# Exploring an antibody Fv against an HI0074 family protein

The target is a bacterial nucleotidyltransferase substrate-binding protein of the HI0074 family.

Target sequence (residues unprefixed): MDNDVRWKQRLDNFRKAILQLTEFIEKPELNKFEKQGLIQCFEYTFELAWKTMKDYLEEQGFTIKSPRMAIQTGFQIQLLQDGHVWIDALEKRNLMAHTYDENLTNEAEGLIRTSYYAMLQALFCALEGMA

Starting Fv (heavy chain H:, light chain L:, each numbered sequentially): VH: QVQLVQSGAEVKKPGASVKVSCKVSGYTLSELAVHWVRQAPGKGLEWMGGFEPIFLRPIYAQKFQGRVTMTEDTSTDTAYMELSSLRSEDTAVYYCATNALESDSPSKLDPWGRGTLVTVSS VL: QSALTQPPSASGSPGQSVTISCTGTSSDIGGLSVYSWYQQHPGKAPKLMIYETFKRPSGVPDRFSGSKSGNTASLTVSGLQAEDEADYYCSSYDTSKSIHVFGTGTKVTVL

Computed backbone of the complex, before any changes:
Amino acid sequence: MDNDVRWKQRLDNFRKAILQLTEFIEKPELNKFEKQGLIQCFEYTFELAWKTMKDYLEEQGFTIKSPRMAIQTGFQIQLLQDGHVWIDALEKRNLMAHTYDENLTNEAEGLIRTSYYAMLQALFCALEGMA
Amino acid sequence: QVQLVQSGAEVKKPGASVKVSCKVSGYTLSELAVHWVRQAPGKGLEWMGGFEPIFLRPIYAQKFQGRVTMTEDTSTDTAYMELSSLRSEDTAVYYCATNALESDSPSKLDPWGRGTLVTVSS
Amino acid sequence: QSALTQPPSASGSPGQSVTISCTGTSSDIGGLSVYSWYQQHPGKAPKLMIYETFKRPSGVPDRFSGSKSGNTASLTVSGLQAEDEADYYCSSYDTSKSIHVFGTGTKVTVL
């Protein structure tokens, strides 16, 4: 009821976050400050992604109590095709946000570029197709 | 609070099977991912397998593939682990351990059952 | 694939600090892997002490801390007490295969 258009409104913010993340991804070499910006942008985008998914799933009649539950339910109904990548991102998200170790920052950038960016785009495209 | 009550100790002969139970209370079984970990006398912890909700099926450690079956009965909130073709090397304490689905940490196993001793002897 | 490697033993006197290492070697347990630490007293079930590499569950004293550098996670027990004498196991979760990996275990002795 209060949420009957909520996921579509949040989807607009999710789109904006993906566009910002895309600007980082399209720059092949980032300096140390830009790498921190990429990681922060990823964390913000990931938060919007799972919350948009939560709102959508609740409109569909599911009860969603956590990001992990949103991911599991999304995979079970085939909204997500790559549930393992989502769970990996969820587990590693907080570590990425709490480290300034250069080696860990570079690994985080690699994971975002090779795996997590595509994961977020796929969800956005799926939800936009339903809007 | 999640509480796990495991079935009692068992003595088996080589070649037999054993089925260990783990009754969940405080939560429903559908809210948990149940895992099984064993520990041979004087040895370390060895993960055997677990129910991972994304797959809607158990995942088994390769060492036990073909010998282990993990099932759940949601009507009684009880998880089961059955190990077949027992050998003396399977003598161990078998623990159930849970990961709450509301947790953001899928690697977190808390709480654990008290363990079930299975002894395999001729 | 390699298991998580721990030293077989470590020791310290009361009030000292003991640090236990846990080293992985594969992409399944790479530089951003998260670790858990379990304490086990003889005859008892393991007890979760650290999850997500550095977080303590409720009821675990702050003298237990986790850290990580590269492929090595560490558990530090500061202000060592007699009840800290136990076996300690690290573990990590391989999200690509949905498997848990346990370390080889470390026996901590309080002198």
């Amino acid at each position: 009821m209060d949420n009957d258009v909520r996921w579509k409104q949040r989807l607009d913010n999710f789109r904006k976050a993906i566009l910002q993340l895309t600007e980082f991804i399209e720059k092949p070499e980032l300096n140390k400050f830009e790498k921190q910006g990429l990681i922060q942008c990823f964390e913000y985008t990931f938060e919007l992604a799972w919350k948009t998914m939560k709102d959508y799933l609740e409109e569909q009649g599911f009860t969603i109590k956590s990001p992990r539950m949103a991911i599991q339910t999304g995979f079970q109904i085939q909204l997500l095709q790559d549930g393992h990548v989502w769970i990996d991102a969820l587990e590693k998200r907080n570590l990425m946000a709490h480290t300034y170790d250069e080696n860990l920052t570079n690994e985080a950038e690699g994971l975002i570029r090779t795996s997590y960016y595509a994961m977020l785009q796929a969800l956005f495209c799926a939800l936009e197709g339903m809007a | 609070q999640v509480q796990l009550v495991q079935s009692g100790a068992e003595v088996k002969k080589p070649g037999a099977s054993v089925k260990v139970s783990c009754k969940v209370s405080g939560y429903t079984l559908s809210e948990l991912a149940v895992h099984w970990v064993r520990q041979a006398p004087g040895k370390g912890l060895e993960w055997m397998g677990g129910f991972e909700p994304i797959f809607l099926r158990p995942i088994y450690a390769q060492k036990f593939q073909g010998r282990v079956t993990m099932t759940e009965d949601t009507s009684t909130d009880t998880a089961y682990m059955e190990l077949s073709s027992l050998r003396s090397e399977d003598t161990a304490v078998y623990y159930c351990a849970t990961n709450a689905l509301e947790s953001d940490s899928p690697s977190k196993l808390d709480p654990w059952g008290r363990g079930t001793l299975v002894t395999v002897s001729s | 694939q390699s298991a998580l490697t721990q030293p077989p033993s470590a020791s310290g006197s009361p009030g000292q600090s003991v640090t236990i290492s846990c080293t992985g070697t594969s992409s399944d347990i790479g530089g951003l892997s998260v670790y858990s630490w379990y304490q086990q007293h003889p005859g008892k079930a393991p007890k979760l002490m650290i999850y997500e590499t550095f977080k303590r569950p409720s009821g675990v004293p702050d003298r237990f801390s986790g850290s990580k550098s590269g492929n090595t996670a560490s558990l530090t027990v500061s202000g060592l007490q007699a009840e800290d004498e136990a076996d300690y196991y690290c573990s990590s979760y391989d999200t690509s295969k949905s498997i848990h990996v346990f370390g080889t275990g470390t026996k901590v002795t309080v002198l």

Every structure and effect described here is computed, not measured.

## 1. Mutant H:A100H

H:A100H is predicted to preserve affinity, and the starting design remains the parent. Both alanine and histidine hydrogen-bond to Arg68 through the backbone, which probably explains why the replacement matters little.

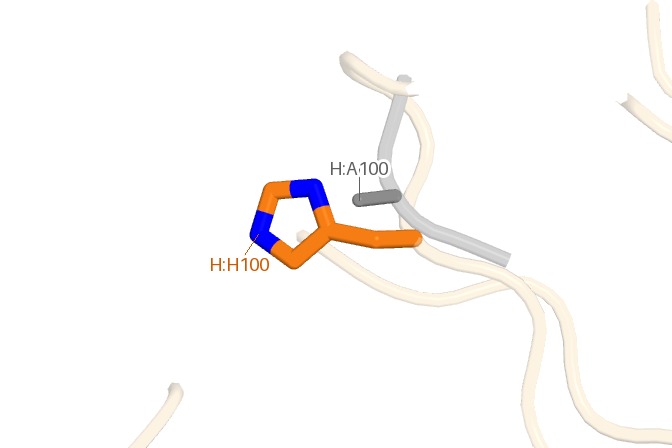
H:A100H, old side chain gray and new orange, with no target residue (otherwise blue) near enough to draw. Throughout, dashed lines are the polar contacts of just the one model drawn; some don't hold up in repeat predictions, and the text doesn't count them.

## 2. Mutant H:E102R + H:S107V + L:Y93L

Predicted affinity is far lower than the parent's. H:Glu102 only grazes Ser66 and L:Tyr93 has no stable contact, but H:Ser107 hydrogen-bonds to Glu91, which a valine side chain cannot do. The mutant cannot be placed reliably, so the cause stays open.

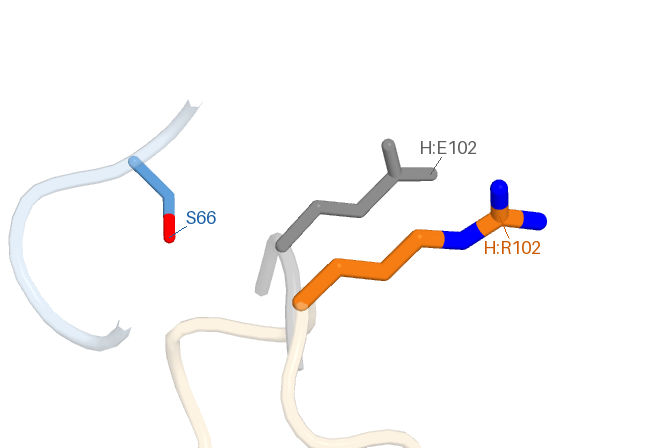
H:E102R beside Ser66.

## 3. Mutant L:L32Y

Modelled binding shows a loss relative to the parent. L:Leu32, in CDR-L1, nestles among the helical residues Lys92, Leu95, Met96, Leu104, Glu107, Ala108 and Leu111, and its backbone bonds to Glu107. Tyrosine merely brushes Lys92, suggesting that its ring does not fit this largely hydrophobic pocket.

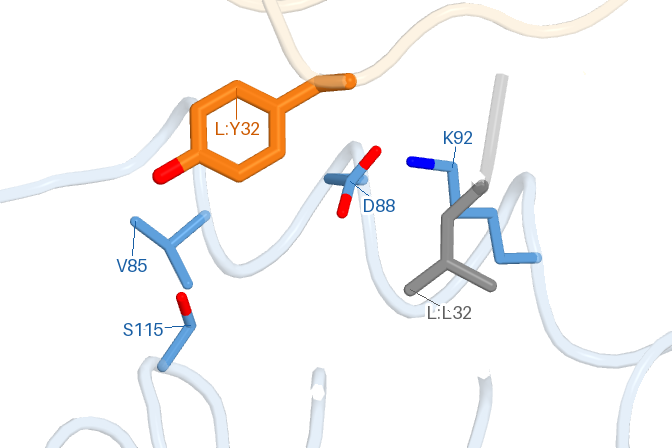
L:L32Y near Val85, Asp88 and Lys92, with the old binder laid onto the new pose.

## 4. Mutant H:L101V + H:D104Q + L:G31D

This combination is predicted to lower affinity sharply, and no dependable pose emerges. In the parent, H:Leu101 makes little contact, H:Asp104 forms a salt bridge with Arg93, and the L:Gly31 backbone bonds to Glu107. Neutralizing the bridge or placing an acid near Glu107 could each be costly.

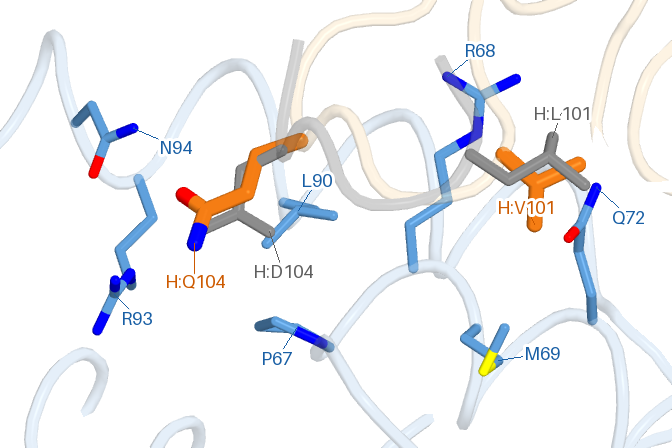
H:D104Q + H:L101V near Pro67, Arg68, Leu90 and Arg93.

## 5. Mutant H:I54N

Computed affinity falls far below the parent's. H:Ile54, in CDR-H2, rests against Phe75, Gly83 and Ile87. With asparagine the Fv finds no convincing position, probably because a polar amide suits this nonpolar patch poorly.

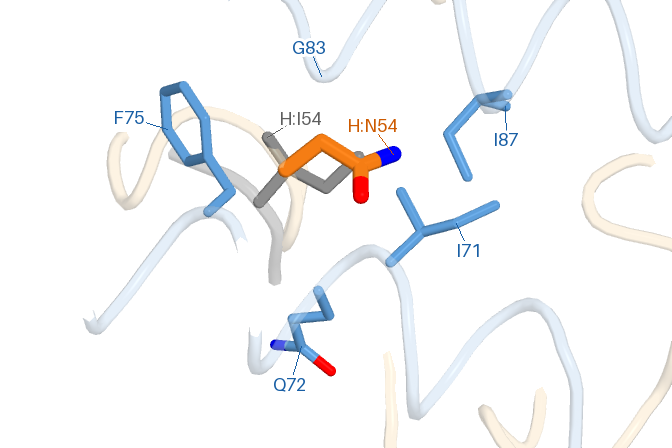
H:I54N with Phe75, Gly83 and Ile87.

## 6. Mutant H:F55L + L:L32F + L:S33T + L:K55H

The prediction for binding is a loss against the parent. H:Leu55 gains packing against Phe75 and His84, but L:Phe32 lacks leucine's contacts with Met96 and Ala108, and L:Thr33 and L:His55 make no lasting contact. The Fv shifts, gaining hydrogen bonds elsewhere but breaking the salt bridge between H:Asp104 and Arg93.

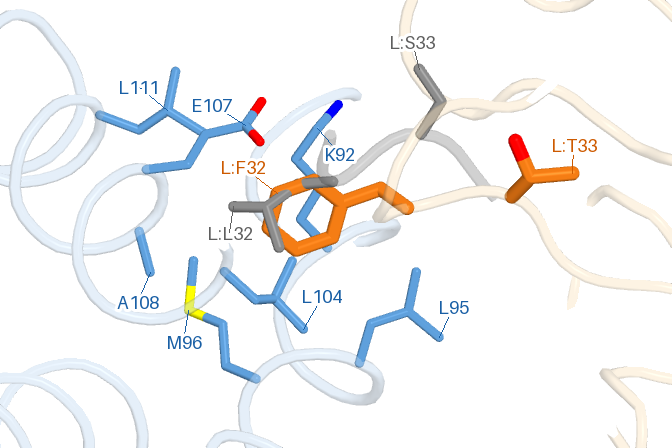
L:L32F + L:S33T with Lys92, Leu95, Met96 and Glu107.

## 7. Mutant L:L32F

Alone, L:L32F is predicted to be strongly affinity-lowering. The Met96 and Ala108 contacts and the backbone bond to Glu107 disappear, as does the bond from L:Thr95 to Asp88. Phenylalanine is hydrophobic too, so the pocket appears to select for shape.

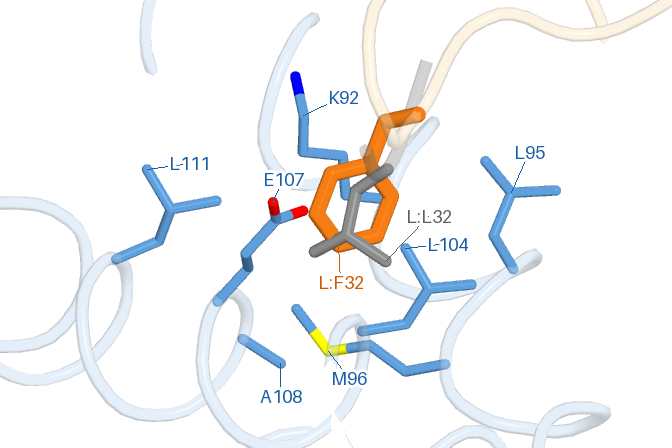
L:L32F with Met96, Glu107, Ala108 and Leu111.

## 8. Mutant H:P106V

Predicted affinity is higher, and this mutant becomes the parent. In CDR-H3, valine keeps proline's packing against Ile87 and Glu91, reaches Arg68, and adds a backbone hydrogen bond to Glu91. Proline has no amide hydrogen to donate, so supplying one plausibly helps.

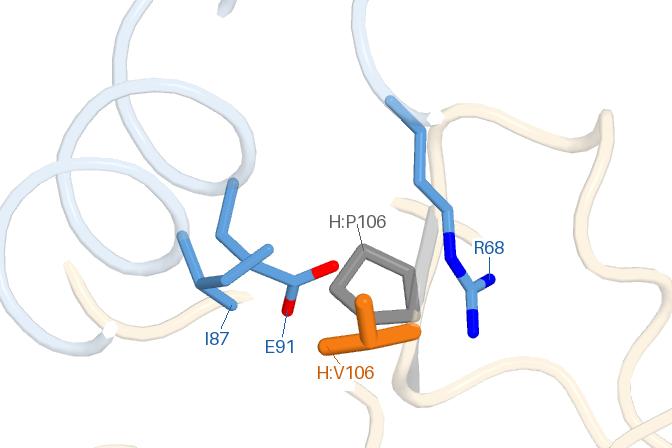
H:P106V with Arg68, Ile87 and Glu91.

## 9. Mutant H:N99D

Modelled binding registers a loss against the new parent. The hydrogen bond to Arg68 becomes a salt bridge, but H:Ser103 loses its backbone bond to Arg68 and H:Asp104 leaves Leu90. Those disturbances may outweigh the charge pairing.

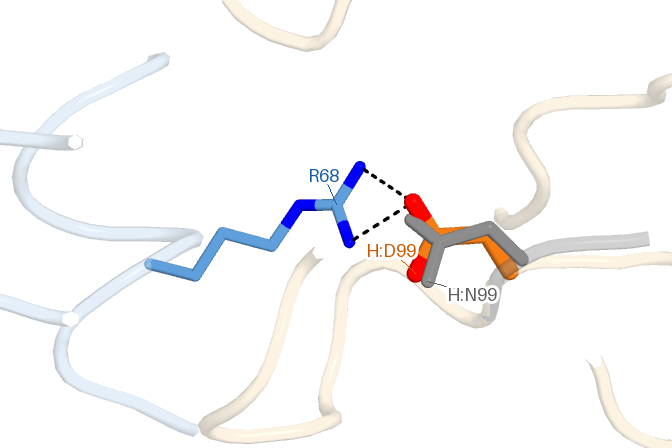
H:N99D beside Arg68.

## 10. Mutant H:I54Y + H:N99G + H:D104W

These replacements are predicted to reduce affinity greatly. Tyrosine gives up Phe75, glycine drops the hydrogen bond to Arg68, and tryptophan reaches Trp50 but forfeits the Arg93 salt bridge. Added bulk seems a poor trade, though the individual effects cannot be separated.

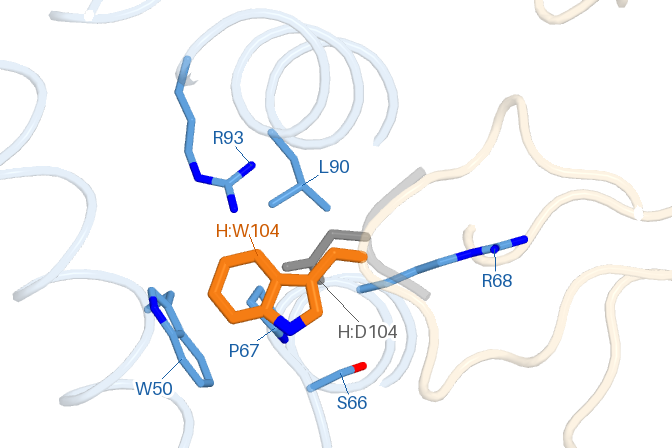
H:D104W with Trp50, Pro67, Leu90 and Arg93.

## 11. Mutant H:N99I + L:G31Y + L:L32Y + L:S98L

Expected affinity is lower than the parent's. L:Leu98 gains packing against His84, but H:Ile99 loses the Arg68 hydrogen bond. Both tyrosines touch Glu107 without the former backbone bonds to it, and L:Tyr32 abandons Leu95, Met96 and Leu104. The new contacts apparently fail to compensate.

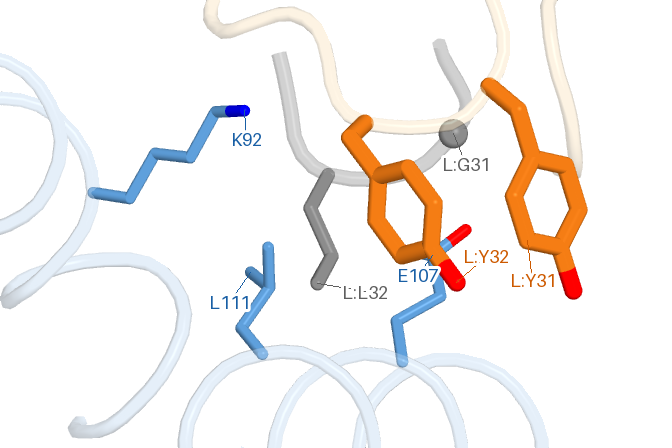
L:L32Y + L:G31Y near Lys92, Glu107 and Leu111, with the old binder laid onto the new pose.

## 12. Mutant H:V106E

For binding, the computed result is a loss. Glutamate retains valine's contacts with Ile87 and Glu91 and forms a salt bridge with Arg68. However, its charge lies close to that of Glu91, and repulsion may outweigh the benefit.

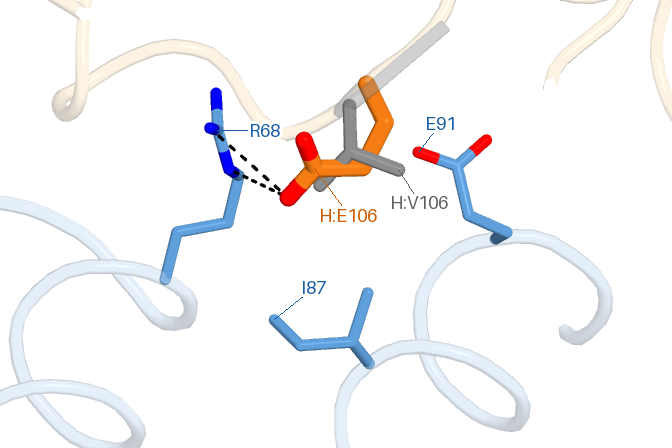
H:V106E with Arg68, Ile87 and Glu91.

## 13. Mutant H:F55Y + H:V106H + L:L32K

This mutant is predicted to be severely affinity-lowering and yields no trustworthy pose. H:Phe55 only skims Phe75 in the parent, whereas H:Val106 and L:Leu32 are well packed. A charge in the leucine pocket and a ring in place of valine are both plausible causes.

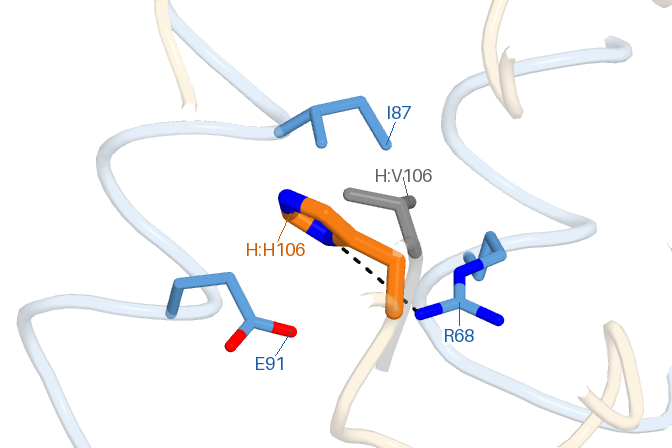
H:V106H with Arg68, Ile87 and Glu91.

## 14. Mutant H:I54L + L:I29V + L:T95N + L:S96Y

Predicted affinity is higher than the parent's, and all four replacements carry forward. H:Leu54 keeps Phe75, Gly83 and His84, trades Ile87 for Gln72, and bonds to Gln76 through its backbone. In CDR-L3, L:Asn95 preserves the hydrogen bond to Asp88 while reaching Ile87 and Glu91. L:Tyr96 covers His84, Val85 and Asp88, where serine hardly met the target, and L:Val29 stays out of contact. Broader coverage of these helices may explain the gain, but no single replacement can be credited.

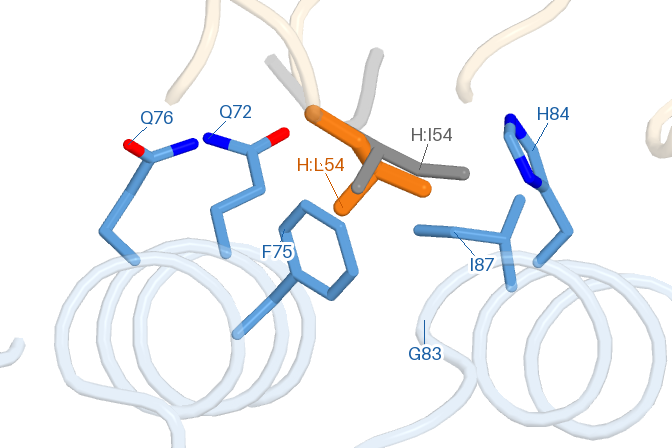
H:I54L with Gln72, Phe75, Gln76 and His84.

## 15. Mutant H:E31D + H:N99D + L:Y35I

Modelled binding shows a gain, making this the parent. H:Asp99 again forms a salt bridge with Arg68, while the other two positions lack stable contacts before and after. H:Pro53 gains a bond to Gln76, H:Glu102 meets Met69, and H:Asp104 bonds to the Arg68 backbone, although some contacts with Glu91 and Glu107 go. H:N99D alone is unfavorable in an earlier parent, so context seems to matter, and the contacts do not settle why.

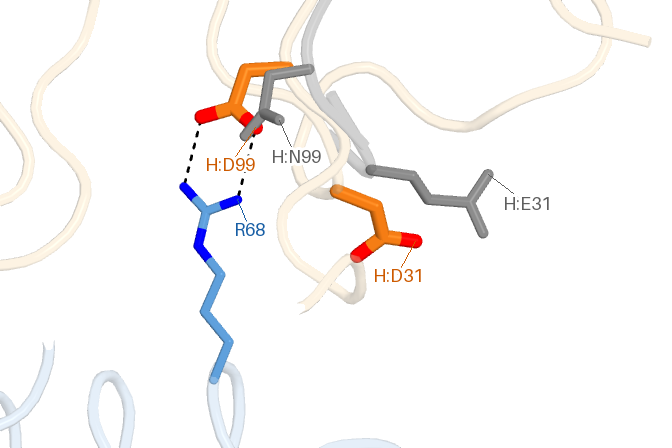
H:N99D + H:E31D with Arg68.

## 16. Mutant L:L32I

L:L32I is predicted to lower affinity steeply. Isoleucine keeps the backbone bond to Glu107 but no longer reaches Leu104 or Ala108. It is the same size as leucine, so branching nearer the backbone probably spoils the fit.

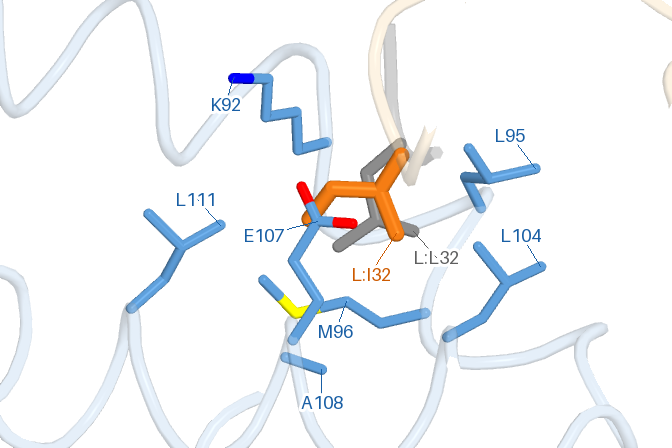
L:L32I with Leu95, Leu104, Glu107 and Ala108.

## 17. Mutant H:L54Y

Computed affinity is lower, so the parent stands. Tyrosine lies against Gln72 and Gln76, surrendering leucine's contacts with Phe75, Gly83 and His84. The ring seems to match this patch less well than an aliphatic side chain.

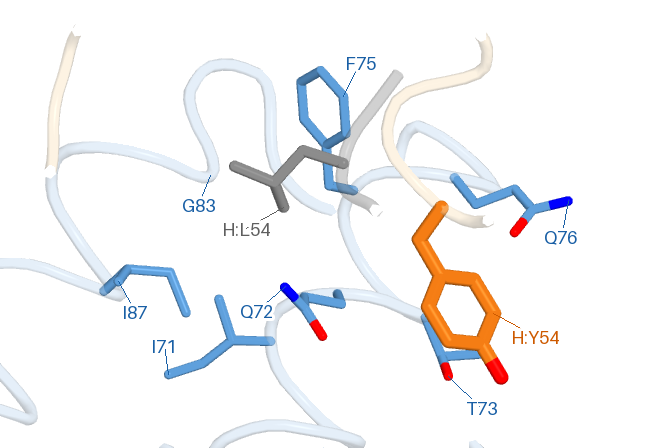
H:L54Y with Gln72, Phe75, Gln76 and Gly83.

## What the target asks of a binder

The best design is mutant 15, with predicted binding far better than the start. It carries H:E31D + H:I54L + H:N99D + H:P106V + L:I29V + L:Y35I + L:T95N + L:S96Y.

Final sequence: VH: QVQLVQSGAEVKKPGASVKVSCKVSGYTLSDLAVHWVRQAPGKGLEWMGGFEPLFLRPIYAQKFQGRVTMTEDTSTDTAYMELSSLRSEDTAVYYCATDALESDSVSKLDPWGRGTLVTVSS VL: QSALTQPPSASGSPGQSVTISCTGTSSDVGGLSVISWYQQHPGKAPKLMIYETFKRPSGVPDRFSGSKSGNTASLTVSGLQAEDEADYYCSSYDNYKSIHVFGTGTKVTVL

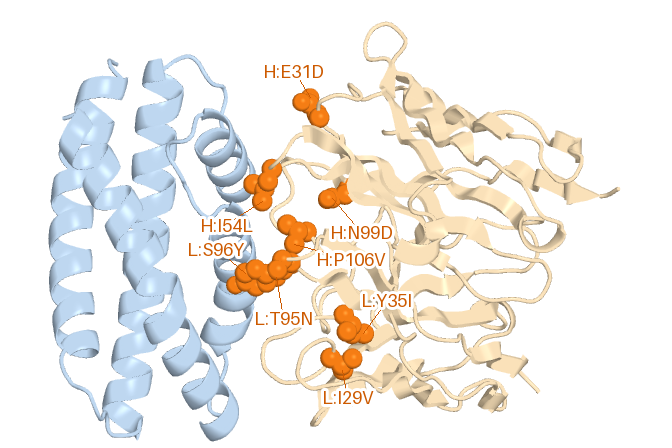
The final complex, target pale blue and binder pale orange, with side chains that differ from the start as orange spheres.

The predictions favor aliphatic side chains of particular shapes: L:Leu32 in the pocket around Leu95, Met96, Leu104 and Ala108, leucine or isoleucine at H:54 against Phe75 and Gly83, and H:Val106 against Arg68 and Ile87.

Around these, they favor polar partners. Arg68 takes backbone bonds from CDR-H3 and pairs with asparagine or, depending on context, aspartate at H:99. H:Asp104 lies against Pro67 and Leu90, while L:Asn95 and L:Tyr96 engage Asp88 and its neighbors, although the evidence for these three comes only from combined replacements.

The predictions argue against aromatic rings or isoleucine at L:32, asparagine or tyrosine at H:54, and glutamate at H:106 beside Glu91. A new salt bridge does not by itself ensure higher predicted affinity, so weigh it against nearby charges and the contacts it displaces.